User: The target is a tail fiber assembly protein from Enterobacterales.

Target sequence: MFYYSKTTNAFYLADSKANYIAAGTWPDDAVDVSIDVFNEFSANPPESKMREPGRDGMPSWGDIPPLSMDELISIASDQKSRLLIIADRTINTLKDAVELDMATDEEAAMHTAWRKYRVLLSRVDVTKAPDIKWPKEPV

Starting antibody Fv, with heavy (HC) and light (LC) chains each numbered sequentially: VH: QVQLQESGPGLVEPSGTLSLTCAVSGGFLYYLLAWTWVRQTPGTGLEWIGEIDHRGNTNYNPSLKSRVTISVDKSKNQFSLKLSSVIAADTAAYYCARAVIILGYFDYWGQGTLVTVSS VL: DIQMTQSPSSLSASVGDRVSITCRASQNIDIDLNWYQQKPGKAPKLLINAASILYSGVPSRVSGSGSGTDFTLTISSLQSEDFATYYCQQFYSSSPTFGQGTKVEIK

A model of the two together, with the target as the first chain:
Amino acid sequence: MFYYSKTTNAFYLADSKANYIAAGTWPDDAVDVSIDVFNEFSANPPESKMREPGRDGMPSWGDIPPLSMDELISIASDQKSRLLIIADRTINTLKDAVELDMATDEEAAMHTAWRKYRVLLSRVDVTKAPDIKWPKEPV
Amino acid sequence: QVQLQESGPGLVEPSGTLSLTCAVSGGFLYYLLAWTWVRQTPGTGLEWIGEIDHRGNTNYNPSLKSRVTISVDKSKNQFSLKLSSVIAADTAAYYCARAVIILGYFDYWGQGTLVTVSS
Amino acid sequence: DIQMTQSPSSLSASVGDRVSITCRASQNIDIDLNWYQQKPGKAPKLLINAASILYSGVPSRVSGSGSGTDFTLTISSLQSEDFATYYCQQFYSSSPTFGQGTKVEIK
């Protein structure tokens, strides 16, 4: 016997119900479904389709939605923020040596390279996602 | 919006092969994304199993690497986990998840499915 | 492997309390640490990326801080929906690892 939950969009085996309850993962809205429904909608989807709840609360095939521009911009925005934090930290670890005239030639060159990188990074326009030219991290 | 759906047998005999499939709604093979298996037990907590990227490159947890195969069927928007030679310690809730590679996080998860290794 | 150790293992608090959870990495991971919330019967939910970046839709009472080996998740005014288990996860290495979890219980 099989169950379907529209909120999880997943199938559950009756034989495994006790295990799910013990783990606290049994969905509150699980409903009985036939073996024919389970076989059809747990199998590989038709091309370009994905299982989704139908309006009757039973499984159906729906179109695969595209990756949204808002998601692409959000990912790019978070990456820019992370890279700026790393750049700030890297620059700060080199800053004292440079300011105290204690930097090796390698440290001074790296400090300059990271400051240039931070300038370029600050100019990145995340609204151009996914077509963003990220500046290259200094080696 | 993205949804992930695990499927596969909930019971596996010792020394057998655990086999799970994850169906993905939304954008699938994309260079920013990887497709991941994570498991959870009371004893080990959350444990990353491995991932597969848009080019088919895999990366596996070193402690499981000899027994793990992750594969993708791009025509079906699905990826799968096979874990061979299972033992009782492999009893866990198994999740599939989407990883955003450059930010290192898992933003969409399946609901998880319990797999029990029992004789 | 980079080992992630959380403290405390559990805590009890009342609605309105400020709570803090710590995560310690076995080596320097810069800022490459994420925080997740997990409620019973559900998959983990991302809260914080890269130590301090709030994920979309997460309430502003949740915040993260730290770098290197020591990281903190803070909930400034605990609400009833914050009762959950919290996990840290590093992504500094190509093999992500999770902390063992911190259970936040309502007193």

Advisor: Every structure and change in binding discussed here is computed, not measured.

User: What does the first step, LC F91Y, do?

Advisor: It gives a large predicted loss. LC F91, in CDR-L3, packs against target R82, and with tyrosine the complex has no reliable pose. The only addition is a hydroxyl, which suggests little room for extra bulk or polarity at the ring's tip.

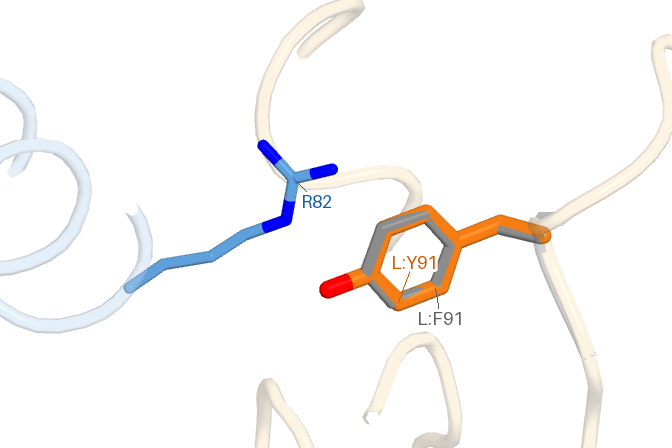
LC F91Y overlaid on the earlier pose near target R82, with the old side chain gray, the new one orange and target residues blue. The close-ups each come from a single predicted structure, whose polar contacts are dashed; some don't hold up in repeat predictions, and the text doesn't count them.

User: What about LC D30G+I31L, in CDR-L1?

Advisor: Predicted affinity falls sharply. LC D30 forms a salt bridge with target R89, while LC I31 rests on target I85 and I86. Glycine removes the charge and leucine reshapes the hydrophobic contact. The variant cannot be placed with confidence, and either edit could be responsible.

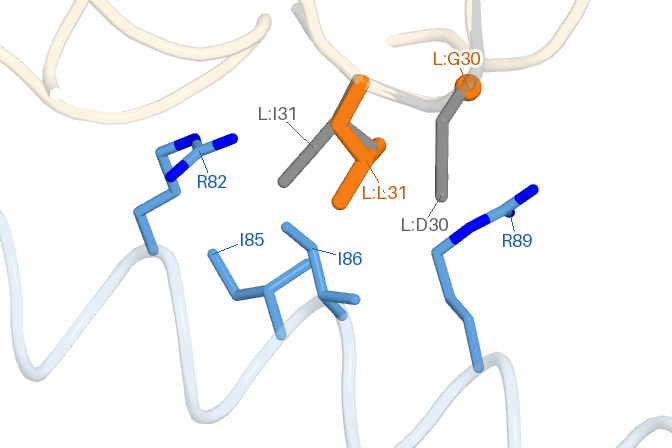
LC D30G+I31L overlaid on the earlier pose, with target R82, I85, I86 and R89.

User: And HC L103P?

Advisor: Predicted binding is weaker. HC L103, in CDR-H3, lies against target I75, D78, Q79 and R82 along a helix. Proline has less reach and constrains the backbone, so it probably cannot cover that surface. Its pose is too uncertain to show new contacts.

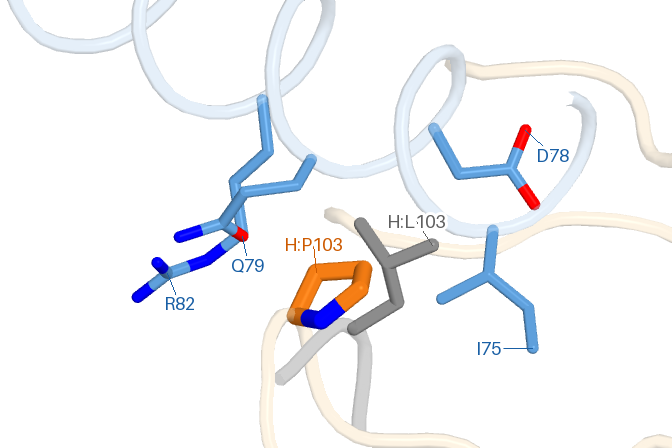
HC L103P with target I75, D78, Q79 and R82.

User: How does HC L103I + LC D32I fare?

Advisor: The predicted loss is large. Isoleucine keeps HC 103 hydrophobic but moves the branch closer to the backbone, and at LC 32 it removes the acid that pairs with target R82. No dependable pose emerges. Leaving that arginine without its partner is a plausible cost, though the edits are not separated.

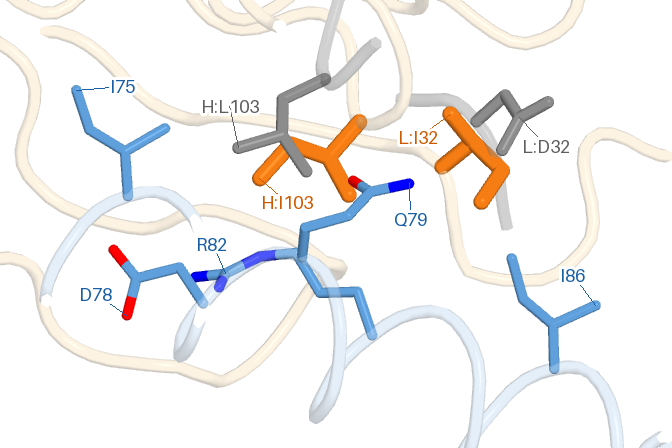
HC L103I + LC D32I with target I75, D78, Q79, R82 and I86.

User: What happens with HC A99V?

Advisor: Predicted affinity rises, and this becomes the current lead. Neither alanine nor valine at this CDR-H3 position touches the target consistently. The pose shifts, however, bringing HC Y30 against target P65 and HC L33 against target P66. The effect looks indirect, perhaps because the larger side chain changes how the loops sit.

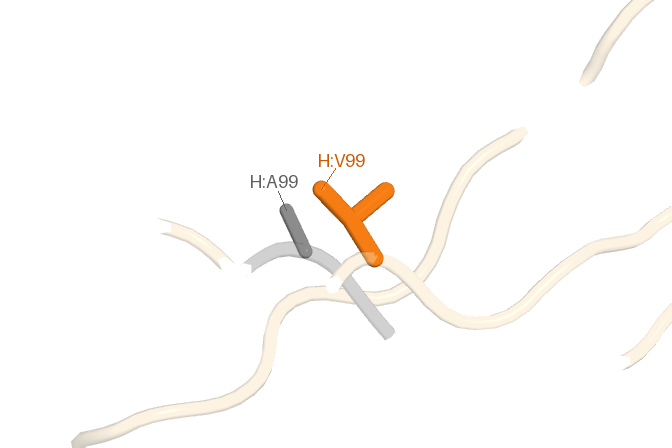
HC A99V, with no target residue near enough to draw.

User: With HC V99 in place, what does HC Y30H+Y31K do?

Advisor: It brings a predicted gain, and both CDR-H1 edits join the current lead. HC Y30 packs on target P65, P66 and L67; the smaller histidine keeps P66 and L67. HC K31 only grazes target P130, as the tyrosine did, and HC L32 now meets target L67. Lysine may suit the neighboring acid, target D131, but the contacts at this step do not clearly explain the gain.

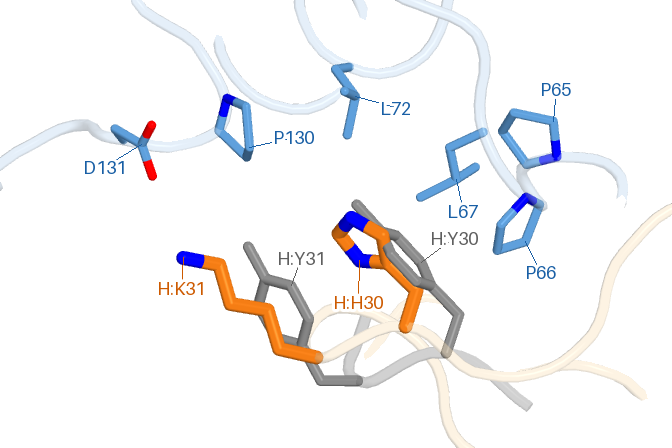
HC Y30H+Y31K with target P65, P66, L67, L72, P130 and D131.

User: Next is HC L32K+I102L + LC S52N+F91H. What comes of it?

Advisor: Predicted binding is much weaker. In the current lead, HC L32 contacts target L67, HC I102 contacts target I75 and Q79, LC S52 brushes target I85, and LC F91 meets target R82. The variant has no trustworthy pose. A charge beside target L67 and a more polar ring beside target R82 are both suspects, but no single edit can be blamed.

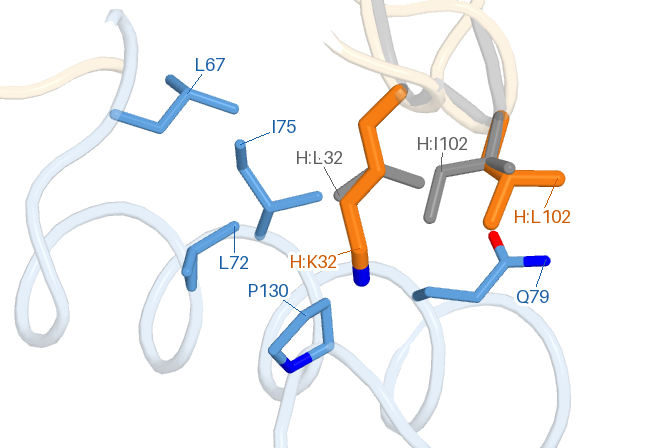
HC L32K+I102L overlaid on the earlier pose, with target L67, L72, I75, Q79 and P130.

User: And HC L32I+I102V+Y105R + LC I53L?

Advisor: This set makes predicted binding stronger and is carried forward as the current lead. HC Y105 hardly reaches target I75, whereas HC R105 forms a salt bridge with target D78. HC I32 keeps target L67 and adds I75, while the shorter HC V102 gives up target I75 and keeps Q79. LC L53, in CDR-L2, packs on target D78 and S81 just as isoleucine does.

The pose also shifts. HC R98 regains a salt bridge with target E71 that the starting design has, though HC D107 comes close to that same acid and may repel it. The added charge pairing is an appealing explanation, but the credit belongs to the whole set.

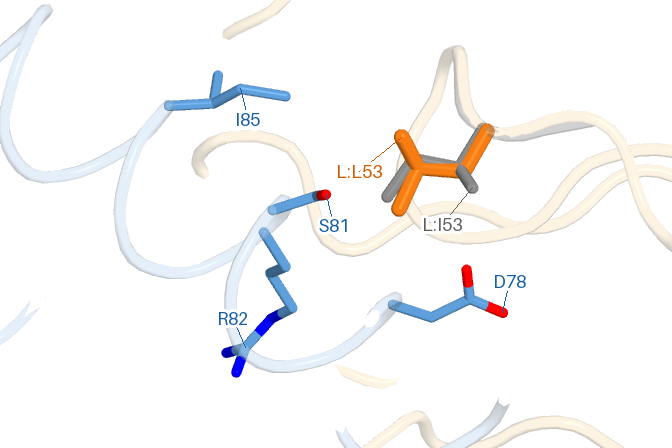
LC I53L with target D78, S81, R82 and I85, the old binder overlaid on the new pose.

User: From there, what does HC L103Y+R105S do?

Advisor: Predicted affinity drops steeply, and the pose becomes uncertain. Serine cannot maintain the salt bridge from HC R105 to target D78. Tyrosine puts a bulky ring where HC L103 fits against target I75, D78 and Q79. Lost charge, crowding or both could account for the result.

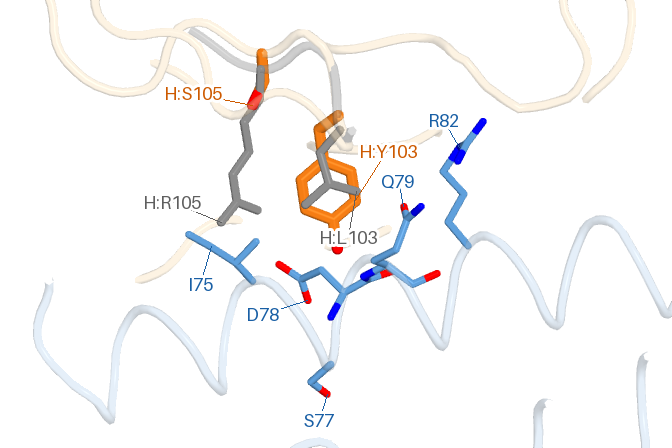
HC L103Y+R105S overlaid on the earlier pose, with target I75, S77, D78, Q79 and R82.

User: How about HC R98H + LC D30E+D32E+A50E?

Advisor: The result is a large predicted loss, with no credible pose. Histidine is shorter than HC R98 and mostly uncharged, making it a poor partner for target E71. The glutamates at LC 30 and 32 keep their charge but may overshoot the geometry needed for target R89 and R82. LC A50 sits against target R82, where glutamate could be too big. Together, the edits show that extra acid near these arginines does not guarantee a predicted gain.

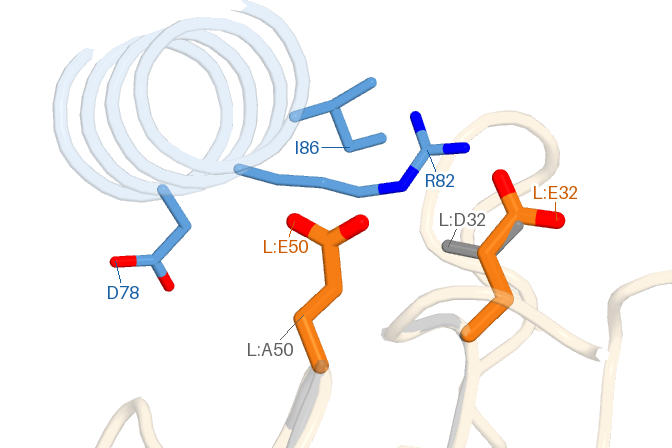
LC D32E+A50E overlaid on the earlier pose, with target D78, R82 and I86.

User: What does HC F28D do on its own?

Advisor: It weakens predicted binding greatly. HC F28 has no lasting target contact, yet the aspartate variant cannot be positioned reliably, so the contacts offer no explanation. The ring may support the shape of CDR-H1, which a small charged side chain would do poorly.

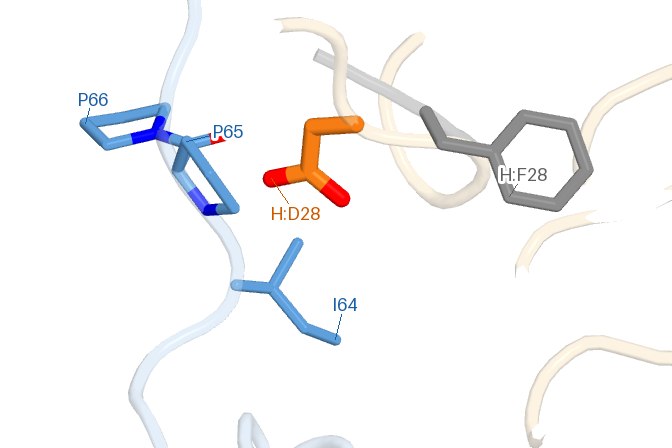
HC F28D overlaid on the earlier pose, with target I64, P65 and P66.

User: And HC R105N + LC I31Q?

Advisor: Predicted affinity falls a long way. Neutral asparagine cannot replace HC R105 in its salt bridge with target D78. LC I31 packs on target R82, I85 and I86, and glutamine brings a polar amide to that largely hydrophobic patch. With the pose unresolved, either change may contribute.

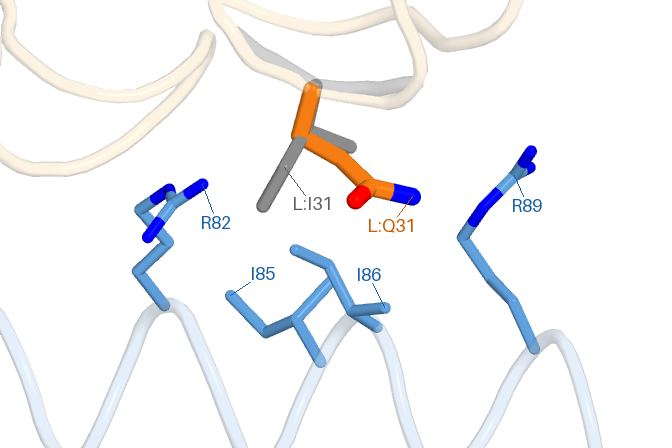
LC I31Q overlaid on the earlier pose, with target R82, I85, I86 and R89.

User: What is the outcome of HC R98G + LC I31L+D32I+L53F?

Advisor: A large loss is predicted, with no well-defined pose. The edits remove the charges by which HC R98 pairs with target E71 and LC D32 with target R82. They also reshape LC I31 against target R82, I85 and I86, and enlarge LC L53 beside target D78 and S81. The lost salt bridges probably matter, but their share is unknown.

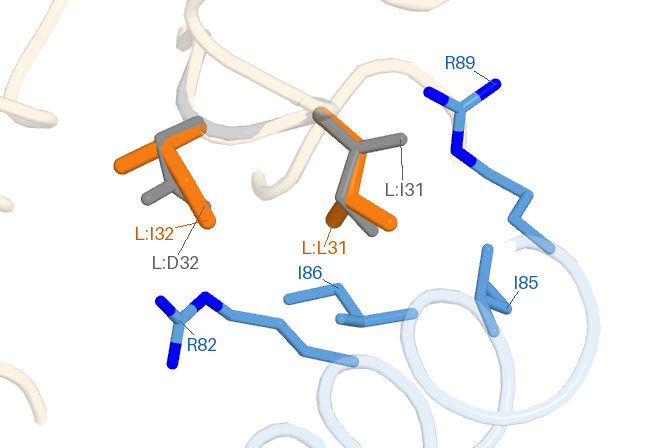
LC I31L+D32I overlaid on the earlier pose, with target R82, I85, I86 and R89.

User: What about LC F91L?

Advisor: Predicted binding is far weaker. Leucine loses the contact LC F91 makes with target R82, and the pose shifts. LC L53 trades target D78 for I85, and HC K31 loses a salt bridge it makes with target D131 in the current lead. Since tyrosine also gives a predicted loss here, the site seems to need both the flat shape and the nonpolar edge of phenylalanine.

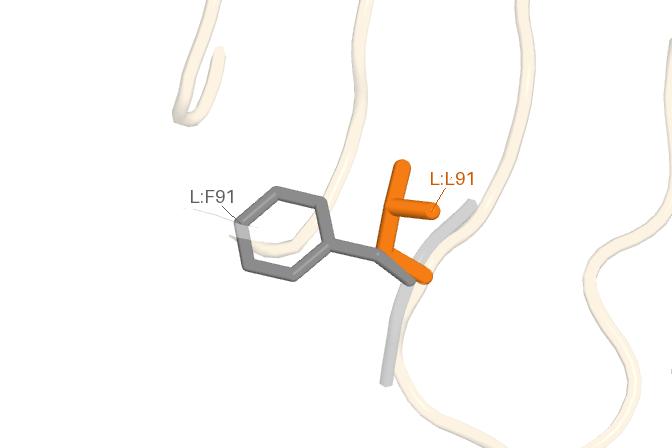
LC F91L, with the old binder overlaid on the new pose and no target residue near enough to draw.

User: Which design is best overall, and what does this target want from a binder?

Advisor: The best carries HC Y30H+Y31K+L32I+A99V+I102V+Y105R + LC I53L. It has a confidently modelled interface and a large predicted gain over the start.

Its sequence is: VH: QVQLQESGPGLVEPSGTLSLTCAVSGGFLHKILAWTWVRQTPGTGLEWIGEIDHRGNTNYNPSLKSRVTISVDKSKNQFSLKLSSVIAADTAAYYCARVVIVLGRFDYWGQGTLVTVSS VL: DIQMTQSPSSLSASVGDRVSITCRASQNIDIDLNWYQQKPGKAPKLLINAASLLYSGVPSRVSGSGSGTDFTLTISSLQSEDFATYYCQQFYSSSPTFGQGTKVEIK

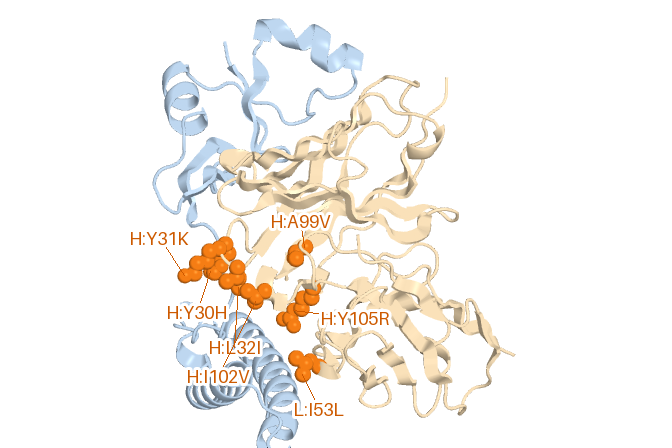
The whole final complex, with the target pale blue, the binder pale orange and side chains that differ from the start as orange spheres.

The predictions favor matching the charges along the target's helical surface from E71 to R89. HC R98 and R105 pair with target E71 and D78, while LC D32 and D30 pair with target R82 and R89. Framework residue LC S67 also hydrogen-bonds to target R89, and HC K31 reaches target D131 in a nearby loop.

Between the charges, they favor closely fitted hydrophobic side chains. HC I32, V100 and L103 cover target I75, and HC V102 meets target Q79. LC I31 covers target I85 and I86, LC L53 lies on target D78 and S81, and LC F91 and the small LC A50 sit against target R82. HC H30, I32 and L33 gather around target L67. Away from direct contact, valine is preferred to alanine at HC 99.

The clearest things to avoid, each shown by a single edit, are tyrosine or leucine at LC 91, proline at HC 103 and aspartate at HC 28. The predictions also disfavor removing the salt-bridging charges, lengthening the LC aspartates or replacing LC I31, although that evidence comes only from combined edits.